The target was a putative nucleotidyltransferase from Methanosarcina.

Target sequence: MDTLKLRIEYAKKALRTLKAITEEPFSVIVRDAAIQRFEYTSEVFWKVVKGYLDIQEGIICNSPKSCFKEAFKVGLLSEEETVKILEMVDDRNLTSHTYHEDVAEEIYRKIKDYWKLMDEVCRRVVEKIELDFPGSPAEK

Starting minibinder sequence: SEEELYRRYYFDDPAGIVAIIYNSVHRVLYAPTSPIVRALRRARGDDDDDPDDETYSLLDPLIDPLEAILFGNLP

Co-folded model of the target and the binder:
Amino acid sequence: MDTLKLRIEYAKKALRTLKAITEEPFSVIVRDAAIQRFEYTSEVFWKVVKGYLDIQEGIICNSPKSCFKEAFKVGLLSEEETVKILEMVDDRNLTSHTYHEDVAEEIYRKIKDYWKLMDEVCRRVVEKIELDFPGSPAEK
Amino acid sequence: SEEELYRRYYFDDPAGIVAIIYNSVHRVLYAPTSPIVRALRRARGDDDDDPDDETYSLLDPLIDPLEAILFGNLP
Repeated sequence: MDTLKLRIEYAKKALRTLKAITEEPFSVIVRDAAIQRFEYTSEVFWKVVKGYLDIQEGIICNSPKSCFKEAFKVGLLSEEETVKILEMVDDRNLTSHTYHEDVAEEIYRKIKDYWKLMDEVCRRVVEKIELDFPGSPAEK
Repeated sequence: SEEELYRRYYFDDPAGIVAIIYNSVHRVLYAPTSPIVRALRRARGDDDDDPDDETYSLLDPLIDPLEAILFGNLP
């Protein structure tokens, strides 16, 4: 539980930085900064889902795609959300391969939608753990 | 200005340099060309470029200390 609450706090911080950069006018510098924020935000995000599955569902998963597929099976994610998140994982993996301008532009165009998706799912996780553990200090 | 944007997002951002280091280490560890990823794919006879559960299980503990530093420095 403490590890999950810490990851949720990390995800909130990361999502805040990502949201802030999506509000900036475009430039190559802003784009590249947004992609860096997307990279570390998506990494902490799948670990929030991993921690939720472990603590609340008793499910062990060890990769982003396996965790998101299990999250769909237990009803944390809708089918539509799962498809979009799996596409997001493919985009995250592309940032690990090579830094091409066309890949960077494609990912940048989706970052605001990816931010909204990650933010919504994180809020859902918080709500579900608060229902099961009312009065938790992280609730405040 | 271009200089103001660099200052804002890389030099004056408390986590800016740590974020660069974190993402660079992650890329080296998880790249399809990394020695660890190649060794795992050869051991399984798998040529899929996407990291799997075994890859993350081995590499994730290596990145965890940098995560704590990065997210501890975010406002």

All structures and effects on binding described here were computed, and none was tested by experiment.

## Round 1

The binder received two swaps, glutamate 2 to isoleucine and asparagine 23 to leucine. Glu2 had rested on target Ile29, while Asn23 had hydrogen-bonded to target Glu39 and the Gln36 backbone. The variant was classed as neutral for predicted affinity, so the starting design remained the reference.

Ile2 still met Ile29, and Leu23 lay against the target's Gln36, Glu39 and Tyr40. Added nonpolar contact may have offset the lost hydrogen bonds.

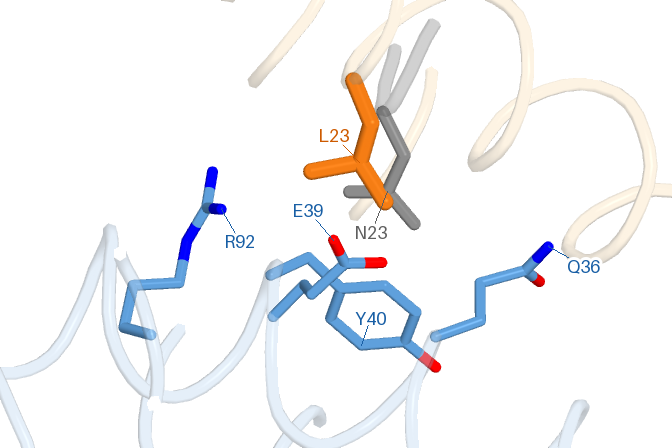
Asparagine 23 to leucine beside target Gln36, Glu39 and Tyr40, with the old side chain gray, the new one orange and target residues blue. Dashes in these pictures mark polar contacts in a single prediction; the text follows the consensus of the predictions, so the two can differ.

## Round 2

Glutamate 2 to isoleucine was combined with aspartate 13 to serine and phenylalanine 71 to tyrosine. Asp13 had formed a salt bridge with target Arg37, and Phe71 had nestled among target Tyr10, Ala14, Tyr40 and Val44. This variant was predicted to bind about as well as the reference, which stayed in place.

Ile2 kept its contact, but Ser13 had no lasting partner. Tyr71 left Ala14 and hydrogen-bonded to the target's Tyr40 backbone, perhaps compensating for the missing salt bridge.

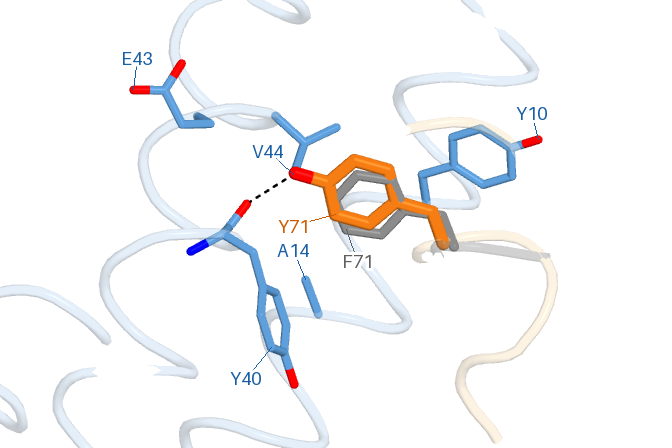
Phenylalanine 71 to tyrosine among target Tyr10, Ala14, Tyr40 and Val44.

## Round 3

The swaps were tyrosine 10 to phenylalanine, aspartate 60 to asparagine and glutamate 67 to threonine. The binder's Tyr10 had touched target Ala33 and hydrogen-bonded to its backbone; both acidic residues, in the third helix, had paired with target Lys47. Here the swaps raised predicted binding, and all three entered the reference.

Phe10 spread across target Ile29, Asp32, Ala33 and Gln36. Asn60 bonded to the target's Asn62 backbone, and Thr67 met the target's Tyr10. Losing the hydroxyl possibly let the ring settle better, and Lys47, also paired with binder Asp64, may not have needed three acidic partners. No swap could be credited alone.

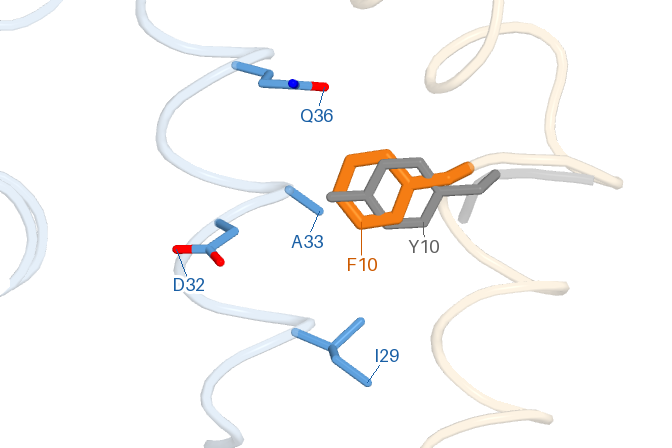
Tyrosine 10 to phenylalanine beside target Ile29, Asp32, Ala33 and Gln36.

## Round 4

Next came leucine 5 to glutamate and histidine 26 to phenylalanine. Leu5, in the first helix, had leaned on target Ile29; His26, in the second, had hydrogen-bonded to target Glu43 and Arg92. The computed verdict was a large gain, and this variant became the reference.

Glu5 retained Ile29 and added a hydrogen bond to target Ser27. Phe26 lay against Arg92, a plausible fit because aromatic faces associate well with arginine. Nearby, binder Arg8 paired with target Glu24, and binder Tyr22 bonded to Glu43. Either swap, or these adjustments, could have supplied the benefit.

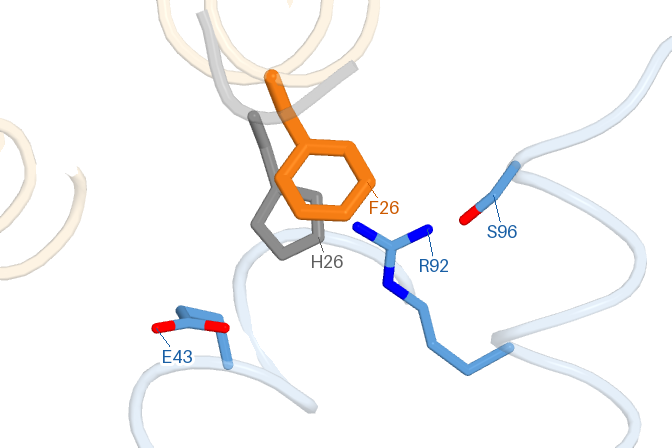
Histidine 26 to phenylalanine near target Glu43, Arg92 and Ser96.

## Round 5

This round tested alanine 19 to arginine and leucine 74 to tryptophan. Ala19 had sat against target Gln36 and Tyr40, and Leu74, in the binder's tail, against target Lys13. The variant's predicted affinity sank far below that of the reference, which was kept.

Trp74 held Lys13 and reached target Thr17. Arg19, however, placed a positive charge near target Arg37, whose salt bridge with binder Asp13 disappeared. Repulsion and crowding at position 19 offered the likeliest explanation.

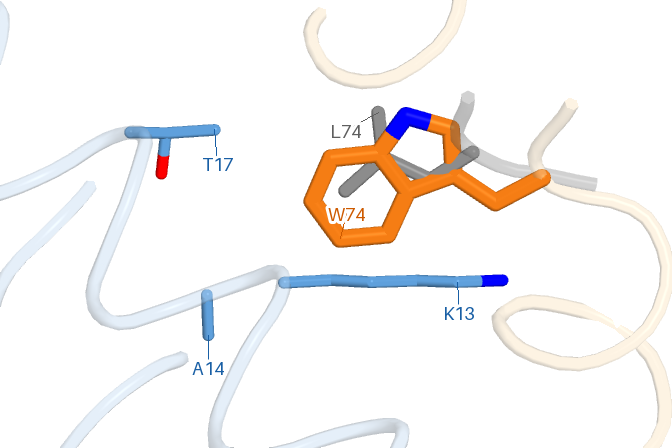
Leucine 74 to tryptophan near target Lys13, Ala14 and Thr17.

## Round 6

Tyrosine 22 to phenylalanine was paired with alanine 68 to aspartate. Tyr22 had contacted target Tyr40 and Glu43, hydrogen-bonding to the latter, and Ala68 had touched target Tyr10. The pair was classed as affinity-enhancing in the prediction, and both swaps joined the reference.

Phe22 preserved the ring contacts, while binder Tyr56 took over hydrogen bonding to Glu43. Asp68 gained a hydrogen bond to target Tyr10, as suits a carboxylate beside a phenol. The binder apparently gained a polar contact without leaving Glu43 unpartnered.

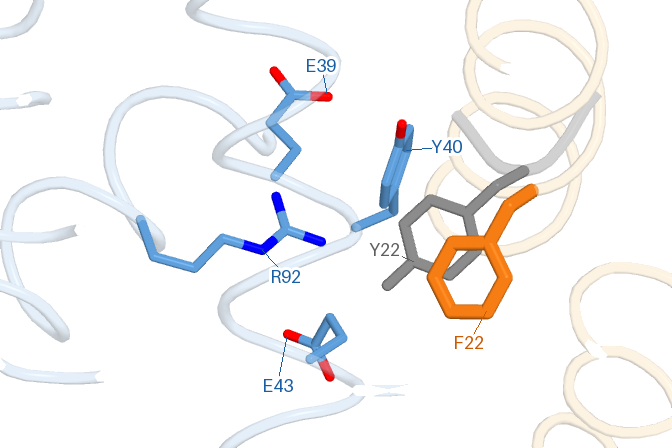
Tyrosine 22 to phenylalanine beside target Tyr40 and Glu43.

## Round 7

The swaps were tyrosine 9 to phenylalanine and serine 34 to alanine. Tyr9 had lain against target Ile21, Glu24 and Val30 and hydrogen-bonded to Glu24; Ser34 had no persistent target contact. This variant was expected to bind less well than the reference and was set aside.

Phe9 kept the packing but could not form the hydrogen bond, and Ala34 stayed clear of the target. The missing hydroxyl was the most direct explanation.

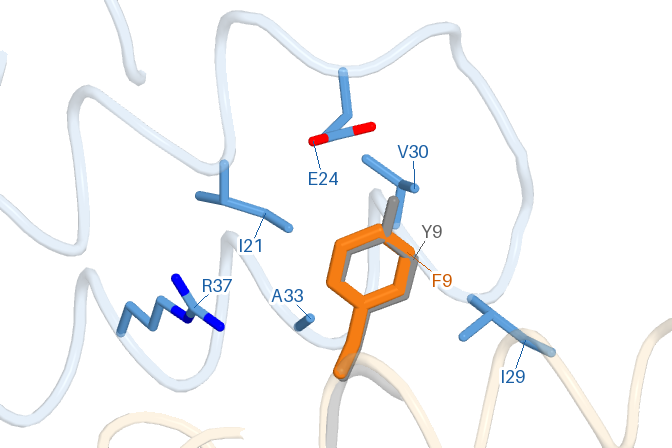
Tyrosine 9 to phenylalanine beside target Ile21, Glu24 and Val30.

## Round 8

Tyrosine 9 to phenylalanine, at the contact with target Glu24, was tried with arginine 42 to alanine, outside the interface. Here predicted binding dropped sharply, and neither swap was kept.

Phe9 again lacked the Glu24 hydrogen bond, and Ala42 found no partner. The steeper fall than in round 7 suggested an indirect role for Arg42, perhaps in supporting the binder's fold.

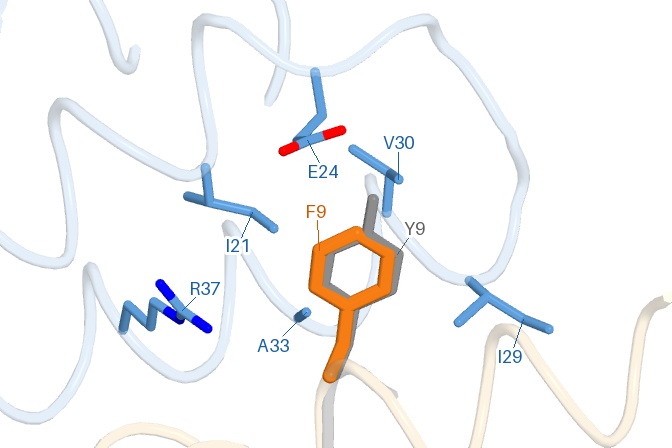
Tyrosine 9 to phenylalanine near target Ile21, Glu24 and Val30.

## Round 9

The binder received asparagine 60 to aspartate, phenylalanine 71 to tryptophan and proline 75 to glutamine. Asn60 had engaged target Trp46, Lys47 and Asn62; Phe71 had occupied the patch around target Ala14 and Tyr40; Pro75 had made a backbone hydrogen bond with target Arg16. The modeled verdict was a large loss, leaving the reference unchanged.

Asp60 formed salt bridges with target Lys47 and Lys50, and Gln75 bonded to target Lys13. Trp71 left Ala14 and Tyr40 for target Arg7 and Lys47. A site that had tolerated tyrosine may have been too tight for tryptophan.

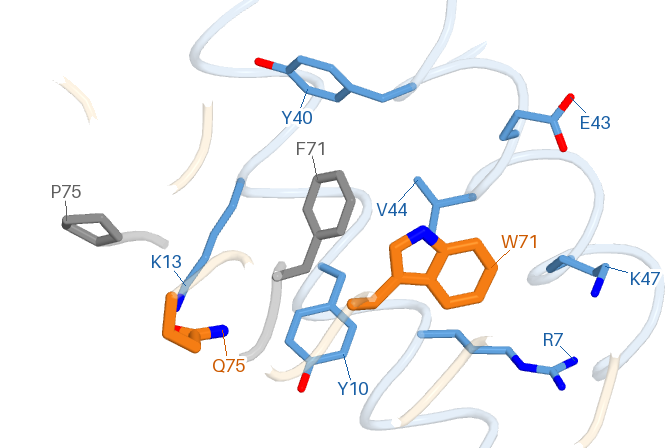
Phenylalanine 71 to tryptophan and proline 75 to glutamine near target Arg7, Tyr10, Lys13, Val44 and Lys47.

## Round 10

Arginine 42 to alanine, leucine 62 to isoleucine and isoleucine 69 to leucine all altered binder positions without lasting target contacts. Predicted affinity fell below that of the reference, which was retained.

The new residues also stayed off the target, although binder Phe10 lost touch with target Ile29. The contacts explained little; altered packing within the binder was one possibility.

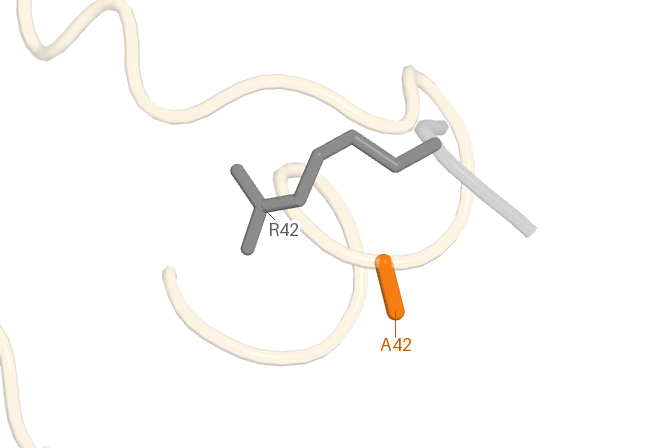
Arginine 42 to alanine, with the old binder overlaid on the new pose and no target residue near enough to draw.

## Round 11

Tyrosine 30 to leucine accompanied arginine 42 to alanine. Neither original residue had consistently touched the target. The prediction classed the variant as strongly affinity-reducing, and it was discarded.

Leu30 only grazed target Ser96. The binder's loop residue Asp50 lost its bond to target Ser63 and paired with target Lys65, close to the like charge of target Asp90. Any effect of the swaps was probably indirect.

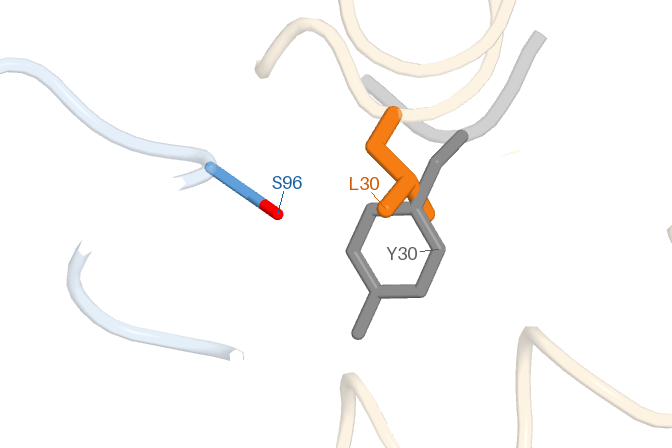
Tyrosine 30 to leucine near target Ser96.

## Round 12

The swaps were arginine 27 to lysine and tyrosine 56 to asparagine. Arg27 had bonded to target Glu39 and the Thr95 backbone. Tyr56 had covered target Trp46, Ser63 and Pro64 while hydrogen-bonding to Glu43. This variant was predicted to bind much more weakly, so the reference stood.

Lys27 preserved both of arginine's interactions. Asn56 kept Pro64 and bonded to target Asn93, but lost the other partners. Removal of the ring and its far-reaching hydroxyl seemed the more probable cause.

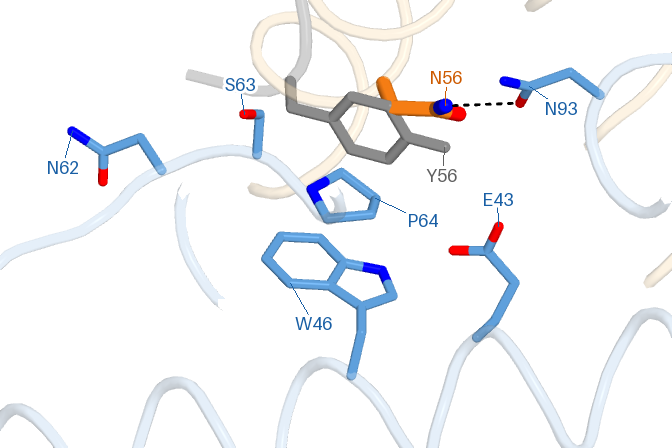
Tyrosine 56 to asparagine among target Glu43, Trp46, Ser63, Pro64 and Asn93.

## Round 13

Tyrosine 9 to phenylalanine was combined with arginine 38 to phenylalanine. Tyr9 had bonded to target Glu24, whereas Arg38 had no regular target partner. Here the swaps greatly lowered predicted binding and were not adopted.

Phe9 lost the hydrogen bond, and Phe38 contributed no contact in return. The contacts did not clearly account for the size of the decline.

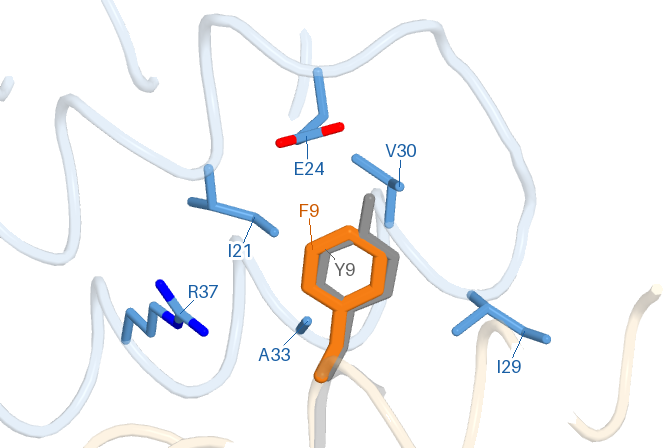
Tyrosine 9 to phenylalanine alongside target Ile21, Glu24 and Val30.

## Round 14

Tyrosine 9 to phenylalanine, facing target Glu24, was next paired with proline 32 to isoleucine, at a position then free of stable target contacts. The computed verdict was a heavy loss, and the reference held.

Phe9 packed without its hydrogen bond, and Ile32 did not engage the target. Because proline constrains the backbone, replacing it may also have disturbed the binder's local shape.

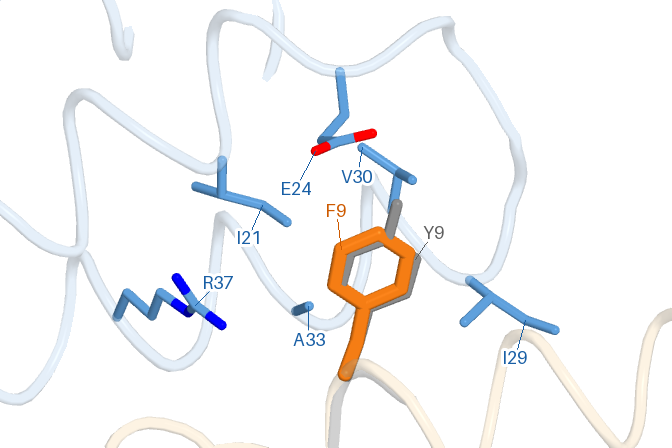
Tyrosine 9 to phenylalanine, with target Ile21, Glu24 and Val30 nearby.

## Round 15

This round joined tyrosine 9 to phenylalanine, tyrosine 30 to leucine and leucine 62 to isoleucine. Only Tyr9 had steadily touched the target, at Ile21, Glu24 and Val30. The variant's expected affinity lay far below that of the reference, and it was dropped.

Leu30 and Ile62 added no contacts, while the hydrogen bonds from binder position 9 to Glu24 and from binder Tyr56 to target Glu43 both vanished. Those losses plausibly contributed.

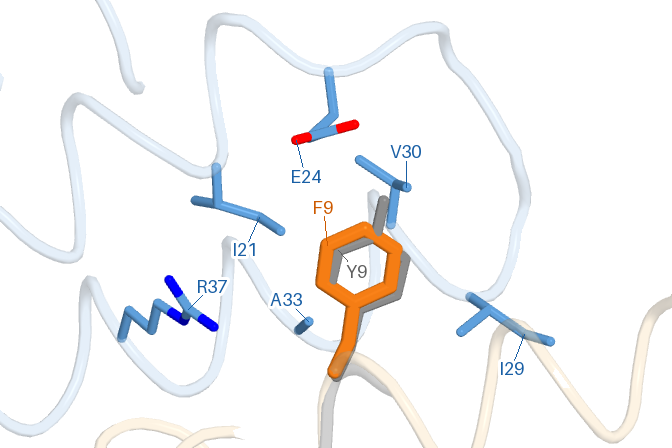
Tyrosine 9 to phenylalanine facing target Ile21, Glu24 and Val30.

## Round 16

Arginine 8 to lysine came with tyrosine 9 to phenylalanine and tyrosine 30 to leucine. Arg8 and Tyr9 had both held target Glu24, through a salt bridge and a hydrogen bond respectively; Tyr30 had no steady partner. The set was classed as strongly reducing predicted affinity and was not carried forward.

Lys8 scarcely reached Glu24, Phe9 could not bond to it, and Leu30 stayed off the target. Leaving that carboxylate without either partner was probably costly.

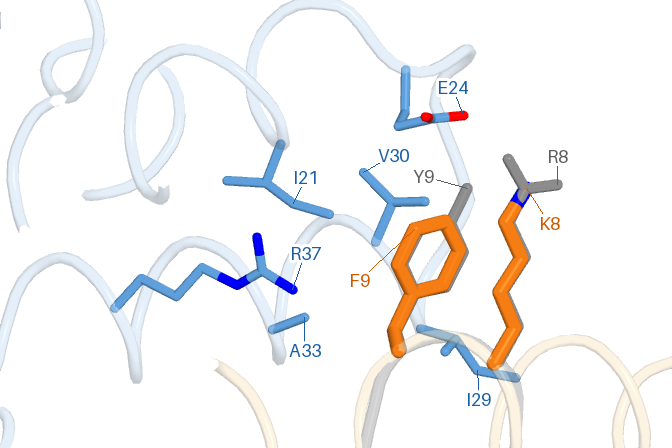
Tyrosine 9 to phenylalanine and arginine 8 to lysine near target Ile21, Glu24 and Val30.

## Round 17

The swaps were arginine 8 to histidine, glycine 72 to tryptophan and leucine 74 to glutamine. Arg8 had paired with target Glu24, Gly72 had brushed target Tyr10 and Lys13, and Leu74 had held Lys13. This variant was modeled as binding far less well, and the reference remained.

His8 lost the salt bridge. Trp72 met target Leu6, and Gln74 left Lys13 to make a backbone hydrogen bond with target Tyr10. The bulky ring may have displaced the tail, compounding the loss at Glu24.

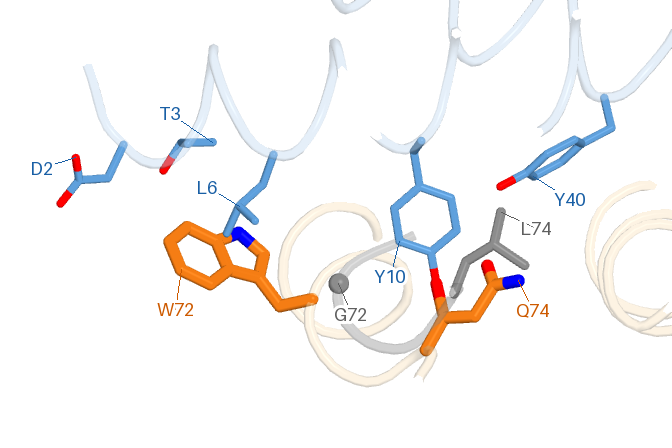
Glycine 72 to tryptophan and leucine 74 to glutamine near target Leu6, Tyr10 and Tyr40, with the old binder overlaid on the new pose.

## Round 18

Tyrosine 9 to histidine was tested with tyrosine 56 to tryptophan. Both tyrosines had combined ring packing with a hydrogen bond, to target Glu24 and Glu43 respectively. Here predicted binding fell steeply, and the swaps were rejected.

His9 lost that bond and its contact with target Val30. Trp56 lay against target Trp46, Pro64 and Arg92 but bonded to Asn93 instead of Glu43. Neither ring appeared to reproduce tyrosine's reach to a carboxylate.

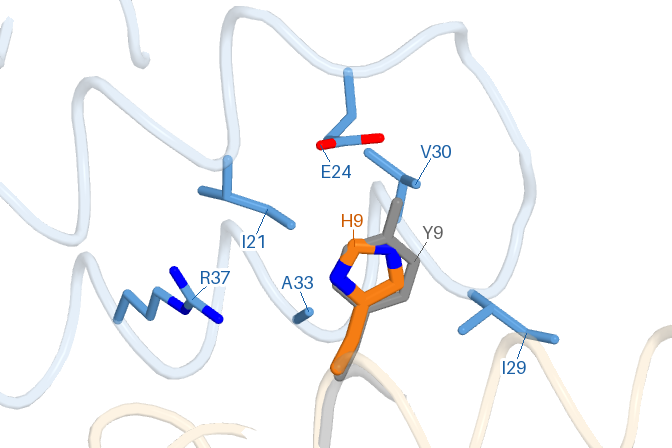
Tyrosine 9 to histidine beside target Ile21, Glu24 and Val30.

## Round 19

Tyrosine 9 to phenylalanine was combined with arginine 27 to glycine. Tyr9 had bonded to target Glu24, and Arg27 to target Glu39 and the Thr95 backbone. The predicted verdict was a large loss, so the reference was unchanged.

Phe9 kept only its packing, and Gly27 made no lasting contact. Polar links from two helices were gone, and glycine may also have loosened the second helix.

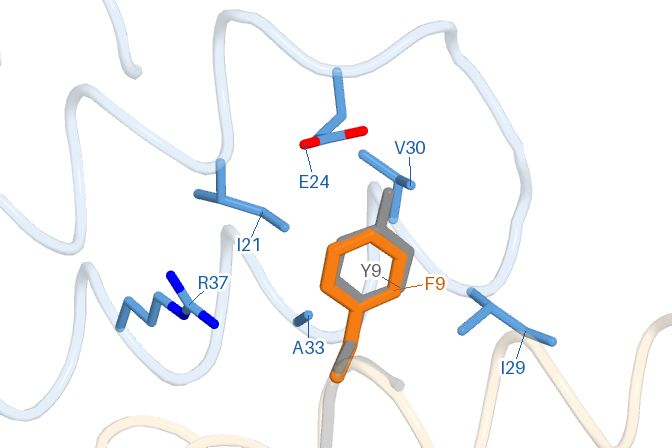
Tyrosine 9 to phenylalanine next to target Ile21, Glu24 and Val30.

## The resulting design

The best design overall was the reference from round 6, which carried the swaps of rounds 3, 4 and 6. It was predicted to bind far better than the starting design, with a confidently modeled interface.

Final sequence: SEEEEYRRYFFDDPAGIVAIIFNSVFRVLYAPTSPIVRALRRARGDDDDDPDDETYSLLNPLIDPLTDILFGNLP

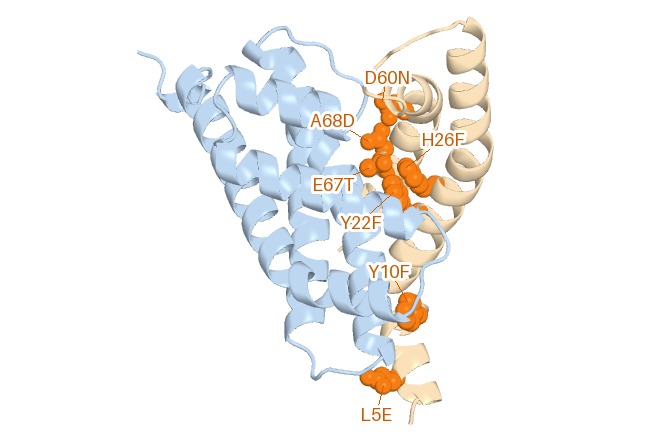
The final complex, with the target pale blue, the binder pale orange and side chains that differ from the start as orange spheres.

## What the target favored

The predictions favored phenylalanine at binder positions 10, 22, 26 and 71, covering the target's surfaces around Ala33, Tyr40, Arg92 and Val44, respectively. Tyrosine was preferred at 9 and 56, where the ring packed and the hydroxyl reached target Glu24 or Glu43. Arg8 and Arg27 supplied positive partners for target Glu24 and Glu39. The favored polar residues also included binder Glu5 by target Ser27, Asn60 and Asp64 by Lys47, and Thr67 and Asp68 by Tyr10.

The models argued against removing either tyrosine hydroxyl, placing a large positive residue at 19 near target Arg37, or adding bulk at 71, 72 and 74. Variants altering positions away from the interface, notably Arg42 and Tyr30, also fared poorly. Since every swap came with others, these preferences remained inferences about individual positions.